# Fitting a nanobody to an Impact N-terminal domain

A phenylalanine sits on a helix with an arginine on either side, a greasy ring in positively charged surroundings. It marks our site on the target, an Impact N-terminal domain-containing protein from the FCB group of bacteria. The site also takes in a second helix and some glycine-rich loops.

Target sequence: MKETVSGTPVLEKQSRFLACGTPFSSGDDPKELTGLLSKQYRLKKASHLSWAVRLSNGTEVKNDGGESGSGRCILDVMREMDVENCLVLVARWYGGKHLGGLRFRIYRRTTAELISSFSSPL

Starting nanobody (VHH) sequence: QVQLVETGGGLVQPGGSLKLSCAASGSISSFAYMGWYRQAPGKQRELVATMFSDGSTYSEDSVKGRFTISRDNAKNTVYLQMNSLKPEDTAVYYCNAFGRGLLGDDYWGQGTQVTVSS

Predicted complex (target, then binder):
């Protein structure tokens, strides 16, 4: 059973965001681990499930979850903070207001806050 | 302190083209992303296109296929090539940059007017 973590929810213009993460190794399946996070943190009704993976072997994978640019933002923060061997997923529940470019800032912030909350090096 | 300066705005006929430039006073590689916003009279400022640090781009659906964002790192400049211009593209166009890291912040240019009119 993989250890999972979540951050503090972020509310912006009636949209809610939640970052969560789990260790990710070579050979792991992103679909399985995003499914685990979705069940663990009850993300089934989220409007978007965006995620990224960085591995120490140089592999990087991202998925925007239908929100263009979001997976890029998650991956960029993982690079900037030198986080590897982890899948980070950010869920968004749409609140009825268009965020436009503000979404990039929010995806970056919620990812950075999650990573800053890690209690020990993985 | 980073300064962003837009140039290349003007008056153009429908179907015409313009190329906007945004010159940064510092290295553009220090930003997480740069991009273009626009604001028409009486409307809210809206995202047009974004260039991420690895060179990947995003464009809003209303301009996809017509506008292209690009960059020249040596000149610390980001561009917006605007083709097949329509009257609804009339707006003040603003350059934006966002800093890296946990405490990143927005930087904005002063804007350049684009008018698409017969």
């Amino acid at each position: 059973m993989k250890e999972t973590v979540s951050g503090t929810p972020v509310l912006e213009k009636q949209s809610r965001f939640l970052a969560c993460g789990t260790p990710f190794s070579s050979g792991d399946d992103p679909k399985e681990l995003t499914g685990l996070l979705s069940k663990q943190y009850r993300l089934k009704k989220a409007s978007h499930l965006s995620w990224a993976v960085r591995l120490s072997n140089g592999t990087e994978v991202k998925n925007d979850g239908g929100e263009s640019g979001s997976g890029r933002c998650i991956l960029d923060v993982m690079r900037e903070m030198d986080v590897e061997n982890c899948l980070v997923l950010v869920a968004r529940w749409y609140g009825g207001k268009h965020l436009g470019g503000l979404r990039f800032r929010i995806y970056r912030r919620t990812t950075a806050e999650l990573i800053s909350s890690f209690s020990s090096p993985l | 302190q980073v300064q962003l300066v837009e140039t290349g705005g003007g008056l153009v006929q429908p179907g015409g083209s313009l190329k906007l430039s945004c010159a940064a006073s510092g290295s553009i590689s220090s930003f997480a992303y740069m991009g273009w916003y626009r604001q028409a009279p009486g409307k809210q400022r809206e995202l047009v296109a974004t260039m991420f640090s690895d060179g990947s781009t995003y464009s809003e659906d209303s301009v996809k296929g017509r506008f292209t964002i690009s960059r020249d790192n040596a000149k610390n400049t980001v561009y917006l090539q605007m083709n097949s211009l329509k009257p609804e593209d009339t707006a003040v166009y603003y350059c934006n940059a966002f800093g890296r890291g946990l405490l990143g912040d927005d930087y904005w240019g002063q804007g350049t007017q684009v008018t698409v009119s017969s």

All structures and binding outcomes here come from computation, not from experiment. Residues are numbered sequentially along each chain, without an antibody numbering scheme.

Every substitution is in the binder. Each mutant is made from the reference, the best design so far, and replaces it only if predicted to bind better.

## 1. Tyr58 to Trp

The Tyr58 to Trp mutant is predicted to be a much worse binder than the reference. Tyr58, in CDR2, lies against the target's Ser68, Arg103 and Phe104. The mutant has no reliable pose, so its contacts cannot be read. Tryptophan is also aromatic, but its double ring may be too broad for this space.

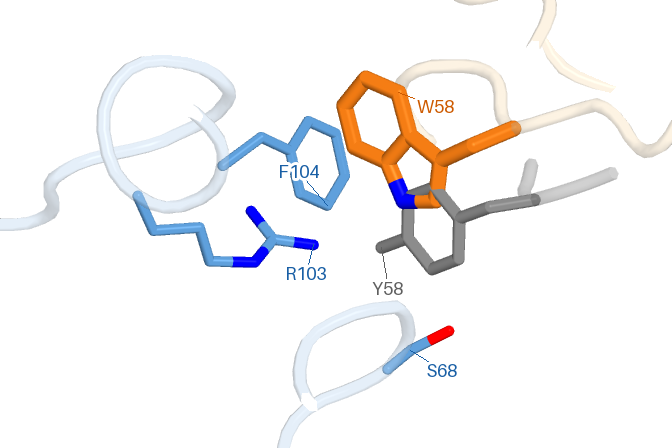
Tyr58 to Trp near the target's Ser68, Arg103 and Phe104, with the old side chain gray, the new one orange and target residues blue. Only one of the repeated predictions is pictured each time, with dashes for its possible hydrogen bonds; some don't hold up in repeat predictions, and the text doesn't count them.

## 2. Asp106 to Gln

Asp106 to Gln: a worse binder, by prediction. Asp106, in CDR3, forms a salt bridge with the target's Arg105. Glutamine can hydrogen bond but carries no charge, and the mutant cannot be placed with confidence. The charge pairing probably matters.

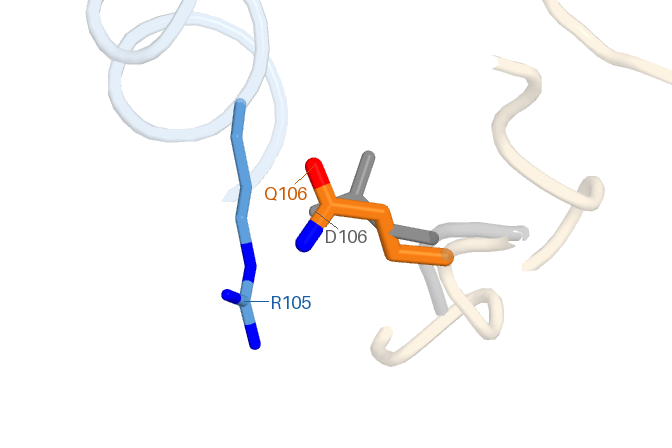
Asp106 to Gln beside the target's Arg105.

## 3. Asp54 to Asn

The computed outcome of Asp54 to Asn is a loss of binding. Asp54, in CDR2, makes a salt bridge to the target's Arg72, and the mutant's pose is uncertain. Asparagine keeps nearly the same shape, which points to the missing negative charge as the cause.

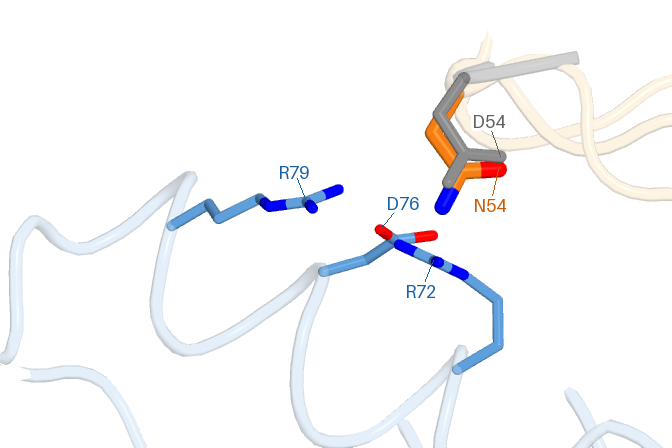
Asp54 to Asn, overlaid on the reference pose, with the target's Arg72, Asp76 and Arg79.

## 4. Ala32 to Trp and Asp54 to Trp

Once Ala32 and Asp54 both become Trp, the predicted interaction is severely undermined. In the reference, Ala32 of CDR1 rests on the target's Arg108 while Asp54 pairs with the target's Arg72. No dependable pose emerges. Added bulk and lost charge are both plausible causes, and this mutant cannot separate them.

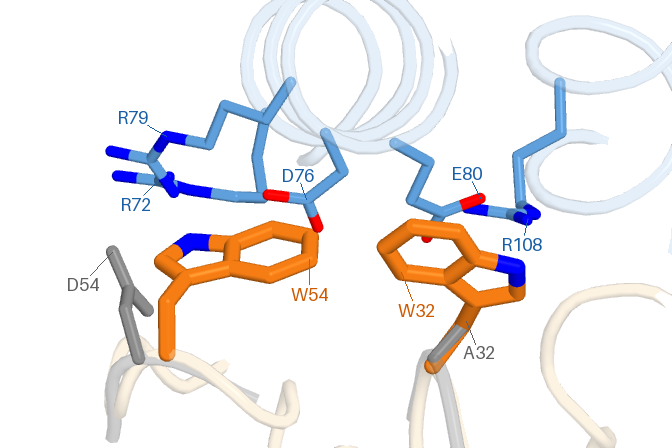
Ala32 to Trp and Asp54 to Trp, overlaid on the reference pose, with the target's Arg72, Asp76, Arg79, Glu80 and Arg108.

## 5. Phe52 to Asp

If Phe52 becomes Asp, the nanobody is expected to bind far worse. This CDR2 ring covers the target's Gly69, Arg72 and Phe104, and without it the model finds no convincing arrangement. A nearby arginine might seem to invite an acid, but the position probably needs nonpolar surface.

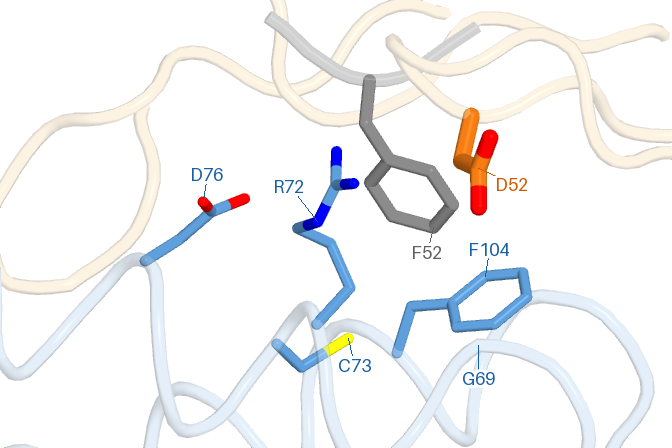
Phe52 to Asp among the target's Gly69, Arg72, Cys73, Asp76 and Phe104.

## 6. Ala32 to Tyr and Thr50 to Trp

The mutant with Ala32 to Tyr and Thr50 to Trp is modelled as a far poorer binder. Ala32 touches the target's Arg108, and Thr50, in CDR2, touches the target's Phe104. Both small residues give way to large rings, and the pose is unresolved. Crowding is a reasonable guess, though it could arise at either position.

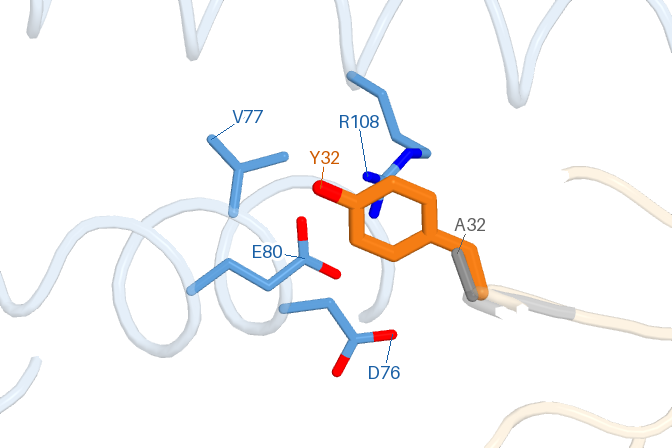
Ala32 to Tyr, overlaid on the reference pose, with the target's Asp76, Val77, Glu80 and Arg108.

## 7. Ser53 to Lys

Ser53 to Lys: weaker predicted binding. Ser53, in CDR2, only grazes the target's Asp76. Lysine could in principle pair with that acid, but the mutant yields no trustworthy pose. A long, positive side chain may be ill suited to a surface so rich in arginine.

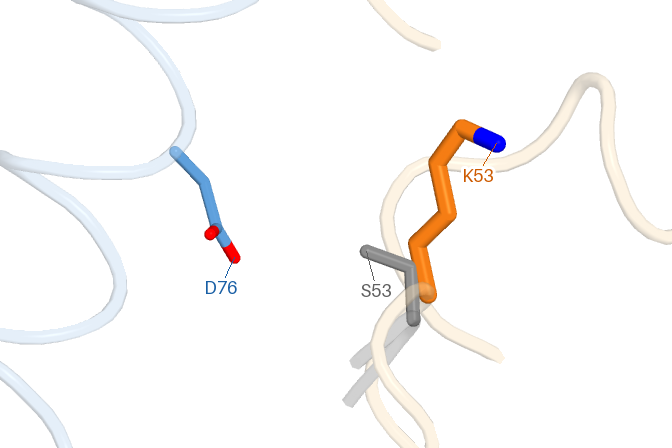
Ser53 to Lys beside the target's Asp76.

## 8. Tyr33 to Leu

The predicted outcome of Tyr33 to Leu is a large improvement, and this mutant becomes the reference. Tyr33, in CDR1, packs against the target's Phe104, whereas leucine only brushes the target's Phe104, Arg105 and Arg108.

The gains appear elsewhere. The binder's framework Tyr37 and CDR3 Asn96 now hydrogen bond to the target's Arg105, and the binder's Leu102 reaches the target's Glu113. The smaller side chain probably lets the surrounding surfaces settle together, so a substitution can matter through its neighbours.

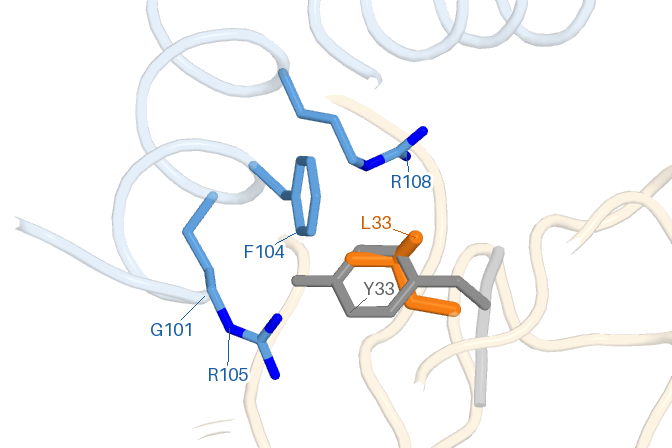
Tyr33 to Leu with the target's Gly101, Phe104, Arg105 and Arg108.

## 9. Leu102 to His

With the binder's Leu102 changed to His, the modelled interaction is weakened. This CDR3 leucine lies on the target's Ala112 and Glu113, while histidine moves to the target's Met81. The binder's Leu33 gains packing on the target's Phe104, and its Glu60 bonds to the backbone of the target's Gly101. However, the binder's Tyr58 loses its hold on the target's Ser68 and Arg103. The more polar ring seems to shift the interface at a net cost.

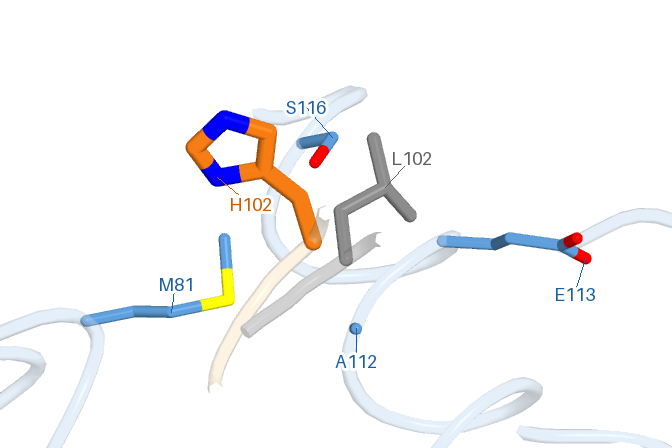
Leu102 to His with the target's Met81, Ala112, Glu113 and Ser116.

## 10. Phe52 to Asp, with Leu33 present

If Phe52 to Asp is made in the current reference, binding is again expected to be much worse. Here the ring packs on the target's Arg72 and Phe104, and aspartate once more leaves the pose undetermined. Leu33 evidently does not compensate for a charge at this nonpolar contact.

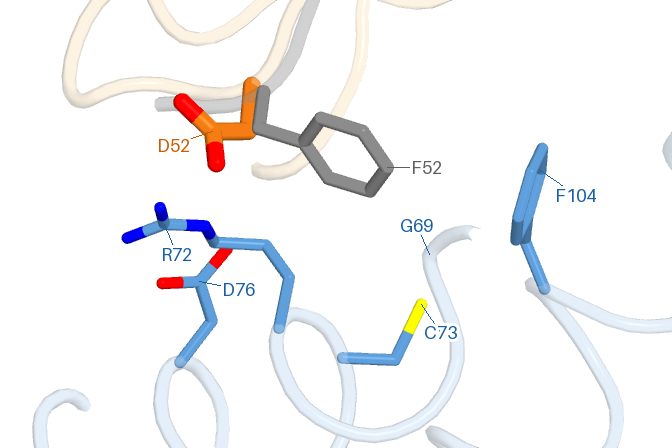
Phe52 to Asp, overlaid on the reference pose, with the target's Gly69, Arg72, Cys73, Asp76 and Phe104.

## 11. Phe98 to Glu

The Phe98 to Glu mutant is predicted to bind less well than the reference. Phe98, in CDR3, lies against the target's Arg105 and Arg108, and glutamate forms salt bridges with both.

Other contacts change too. The binder's Arg100 loses its salt bridge to the target's Glu80. The binder's Tyr58 leaves the target's Ser68 and Arg103 for its Gly100 and Gly101, and the binder's Glu60 also meets that Gly100. The new charge pairs apparently do not repay the lost ring packing and this rearrangement.

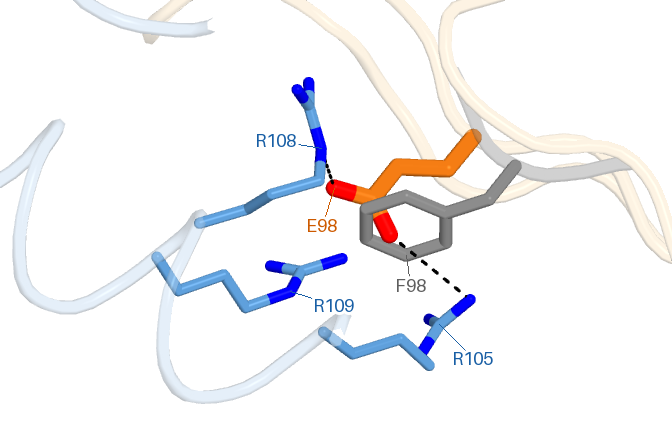
Phe98 to Glu with the target's Arg105, Arg108 and Arg109.

## 12. Tyr58 to Gly

Tyr58 to Gly: a much worse binder in the model. The tyrosine packs on the target's Ser68 and Phe104 and hydrogen bonds to its Arg103. Glycine keeps no lasting contact, and new packing of the binder's Leu33 on the target's Phe104 does not make up the difference. Since tryptophan also fares badly, tyrosine's particular size and hydroxyl seem to suit this position.

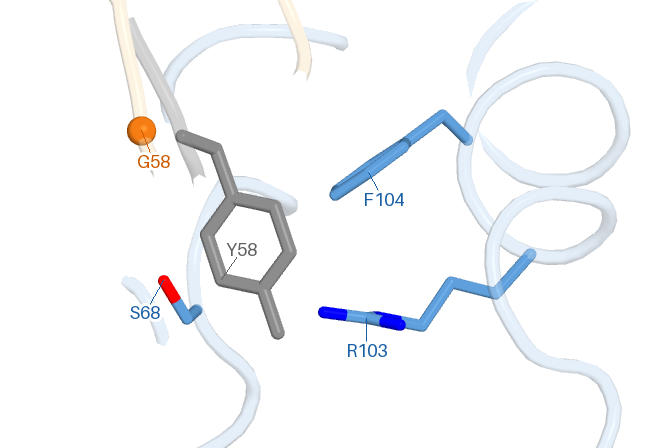
Tyr58 to Gly with the target's Ser68, Arg103 and Phe104.

## 13. Phe52 to Tyr

The computed outcome of Phe52 to Tyr is a large loss. Phenylalanine sits against the target's Arg72 and Phe104, and adding just a hydroxyl leaves no credible pose. The space may be too tight for the extra atom, or may offer it no hydrogen-bond partner.

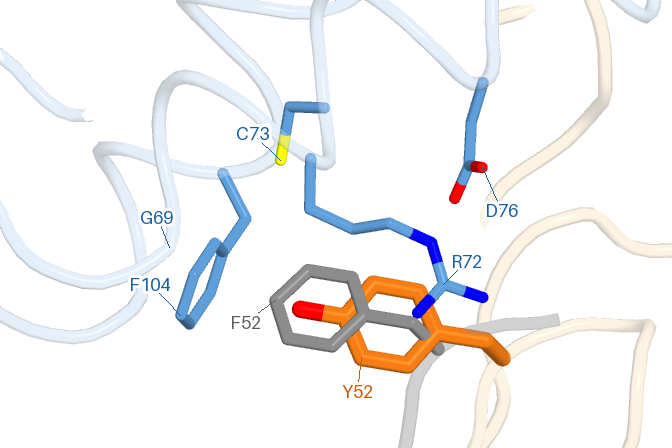
Phe52 to Tyr among the target's Gly69, Arg72, Cys73, Asp76 and Phe104.

## 14. Phe52 to Ile

Once Phe52 becomes Ile, the predicted interaction is strengthened, and this mutant is the new reference. Isoleucine keeps the packing on the target's Arg72 and Phe104. The binder's Leu33 now sits firmly on the target's Phe104 and Arg105, and its framework Leu47 meets the target's Leu102, although the binder's Tyr58 gives up its hydrogen bond to the target's Arg103. Position 52 appears to need hydrophobicity more than aromaticity, and a compact side chain may allow a closer fit.

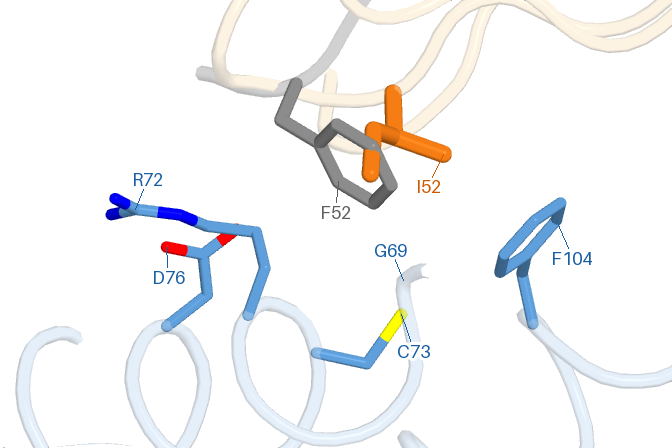
Phe52 to Ile among the target's Gly69, Arg72, Cys73, Asp76 and Phe104.

## 15. Ile52 to His and Asp54 to Gln

If Ile52 becomes His and Asp54 becomes Gln, the nanobody is expected to bind far worse. Both original residues lie against the target's Arg72, with Ile52 also touching the target's Phe104 and Asp54 supplying a salt bridge. The mutant has no reliable pose. Added polarity at 52 and lost charge at 54 each echo earlier losses, so either could be responsible.

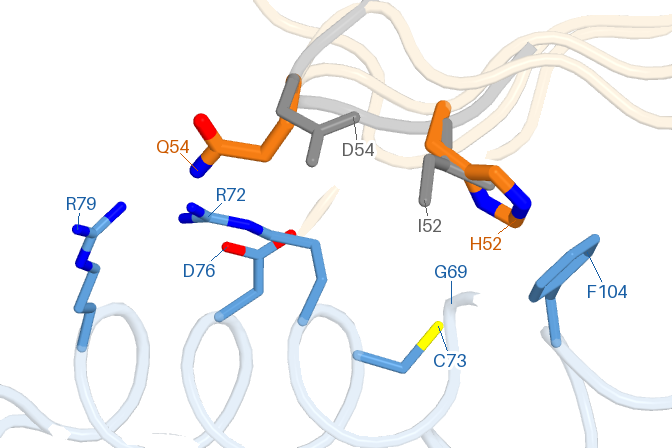
Ile52 to His and Asp54 to Gln, overlaid on the reference pose, with the target's Gly69, Arg72, Cys73, Asp76, Arg79 and Phe104.

## 16. Leu33 to Ile and Tyr58 to Ile

The mutant with Leu33 to Ile and Tyr58 to Ile is modelled as a much poorer binder. Ile33 retains leucine's contacts with the target's Phe104, Arg105 and Arg108. Ile58 still touches the target's Phe104 but loses tyrosine's packing and hydrogen bond with the target's Ser68. The binder's Ile52 gains the target's Gly69, and its Arg100 moves away from the target's like-charged Arg108. Suspicion falls on position 58, although neither substitution is tested alone.

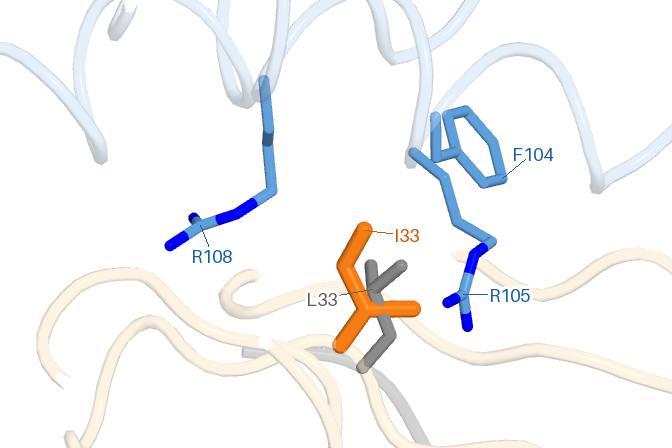
Leu33 to Ile with the target's Phe104, Arg105 and Arg108.

## 17. Leu33 to Trp and Ser53 to Arg

Leu33 to Trp with Ser53 to Arg: far weaker predicted binding. In the reference, Leu33 fits against the target's Phe104, Arg105 and Arg108, and Ser53 hydrogen bonds to the target's Asp76. The mutant cannot be confidently positioned. It restores a large ring at 33 and puts a long cation at 53, both resembling earlier, weaker designs, but their shares of the loss are unknown.

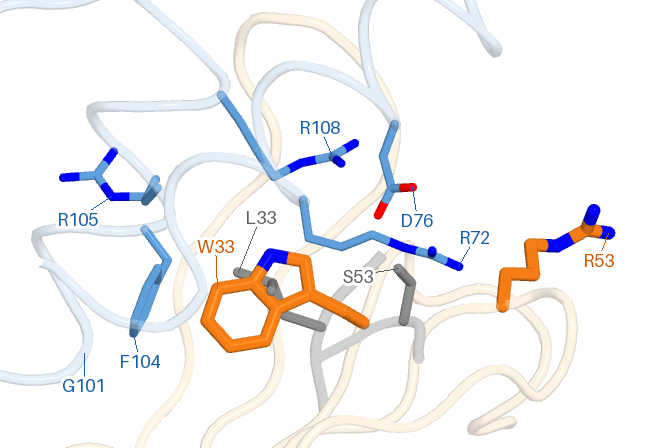
Leu33 to Trp and Ser53 to Arg with the target's Arg72, Asp76, Gly101, Phe104, Arg105 and Arg108.

## 18. Phe98 to His and Arg100 to Gln

The predicted outcome of Phe98 to His with Arg100 to Gln is an improvement, and both substitutions are kept. Phe98 packs on the target's Arg105, Arg108 and Arg109. Histidine lets go of the last but keeps the others and adds a hydrogen bond to that Arg105.

Arg100, also in CDR3, pairs with the target's Glu80 but lies close to the target's Arg108. Glutamine makes no persistent contact, giving up both attraction and repulsion. The binder's Gly101 and Leu102 lose the target's Glu80 and Ala112 respectively, while its Ile52 gains the target's Gly69. The new hydrogen bond and the relief of repulsion may both help, but neither substitution can be credited alone.

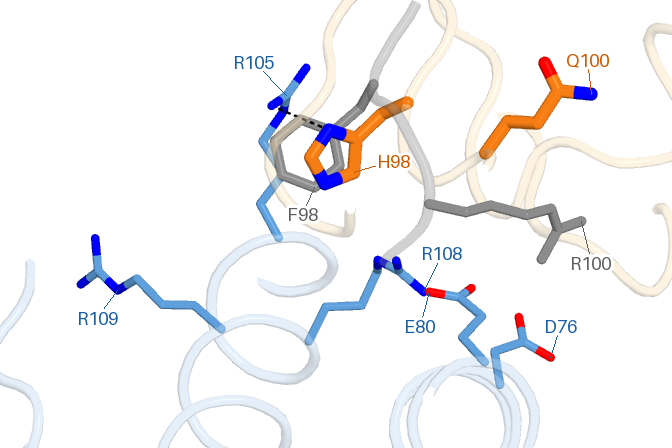
Phe98 to His and Arg100 to Gln with the target's Asp76, Glu80, Arg105, Arg108 and Arg109.

## What this target wants from a binder

The best design overall carries Tyr33 to Leu, Phe52 to Ile, Phe98 to His and Arg100 to Gln. It has a confidently modelled interface and is predicted to bind far better than the starting nanobody.

Final sequence: QVQLVETGGGLVQPGGSLKLSCAASGSISSFALMGWYRQAPGKQRELVATMISDGSTYSEDSVKGRFTISRDNAKNTVYLQMNSLKPEDTAVYYCNAHGQGLLGDDYWGQGTQVTVSS

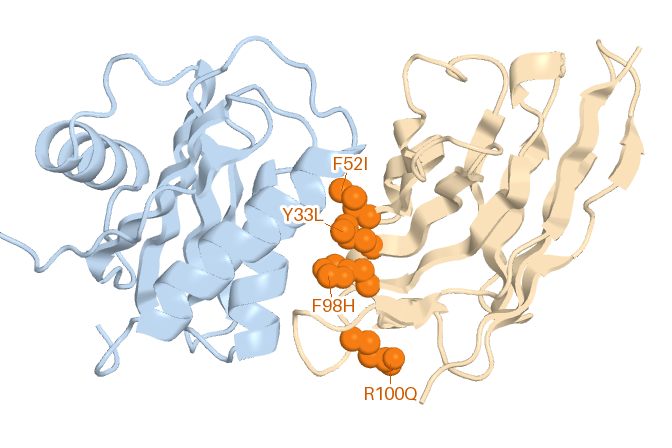
The final complex, with the target pale blue, the binder pale orange and side chains that differ from the start as orange spheres.

The predictions favor closely fitted packing around the target's Phe104, supplied by the binder's Leu33, Thr50, Ile52 and Tyr58. Positions 33 and 52 do best with medium-sized aliphatic side chains. Position 58 does best with tyrosine, which also hydrogen bonds to the target's Ser68.

The target's arginines favor polar and acidic partners. Its Arg105 takes a salt bridge from the binder's Asp106 and hydrogen bonds from the binder's Tyr37, Asn96 and His98. Aspartate is preferred at binder position 54, beside the target's Arg72, though the final model shows only packing there. At the edge of the site, the binder's Leu103 covers the target's Met81 and Ala112.

The predictions argue against polar groups at binder position 52, long cations at 53, neutralizing Asp54 or Asp106, and histidine in place of the binder's Leu102. Every mutant that introduces tryptophan fares much worse, though most carry a second substitution. Salt bridges alone are a poor guide: Glu98 adds them and binding is predicted to fall, while the best design does without the one from Arg100.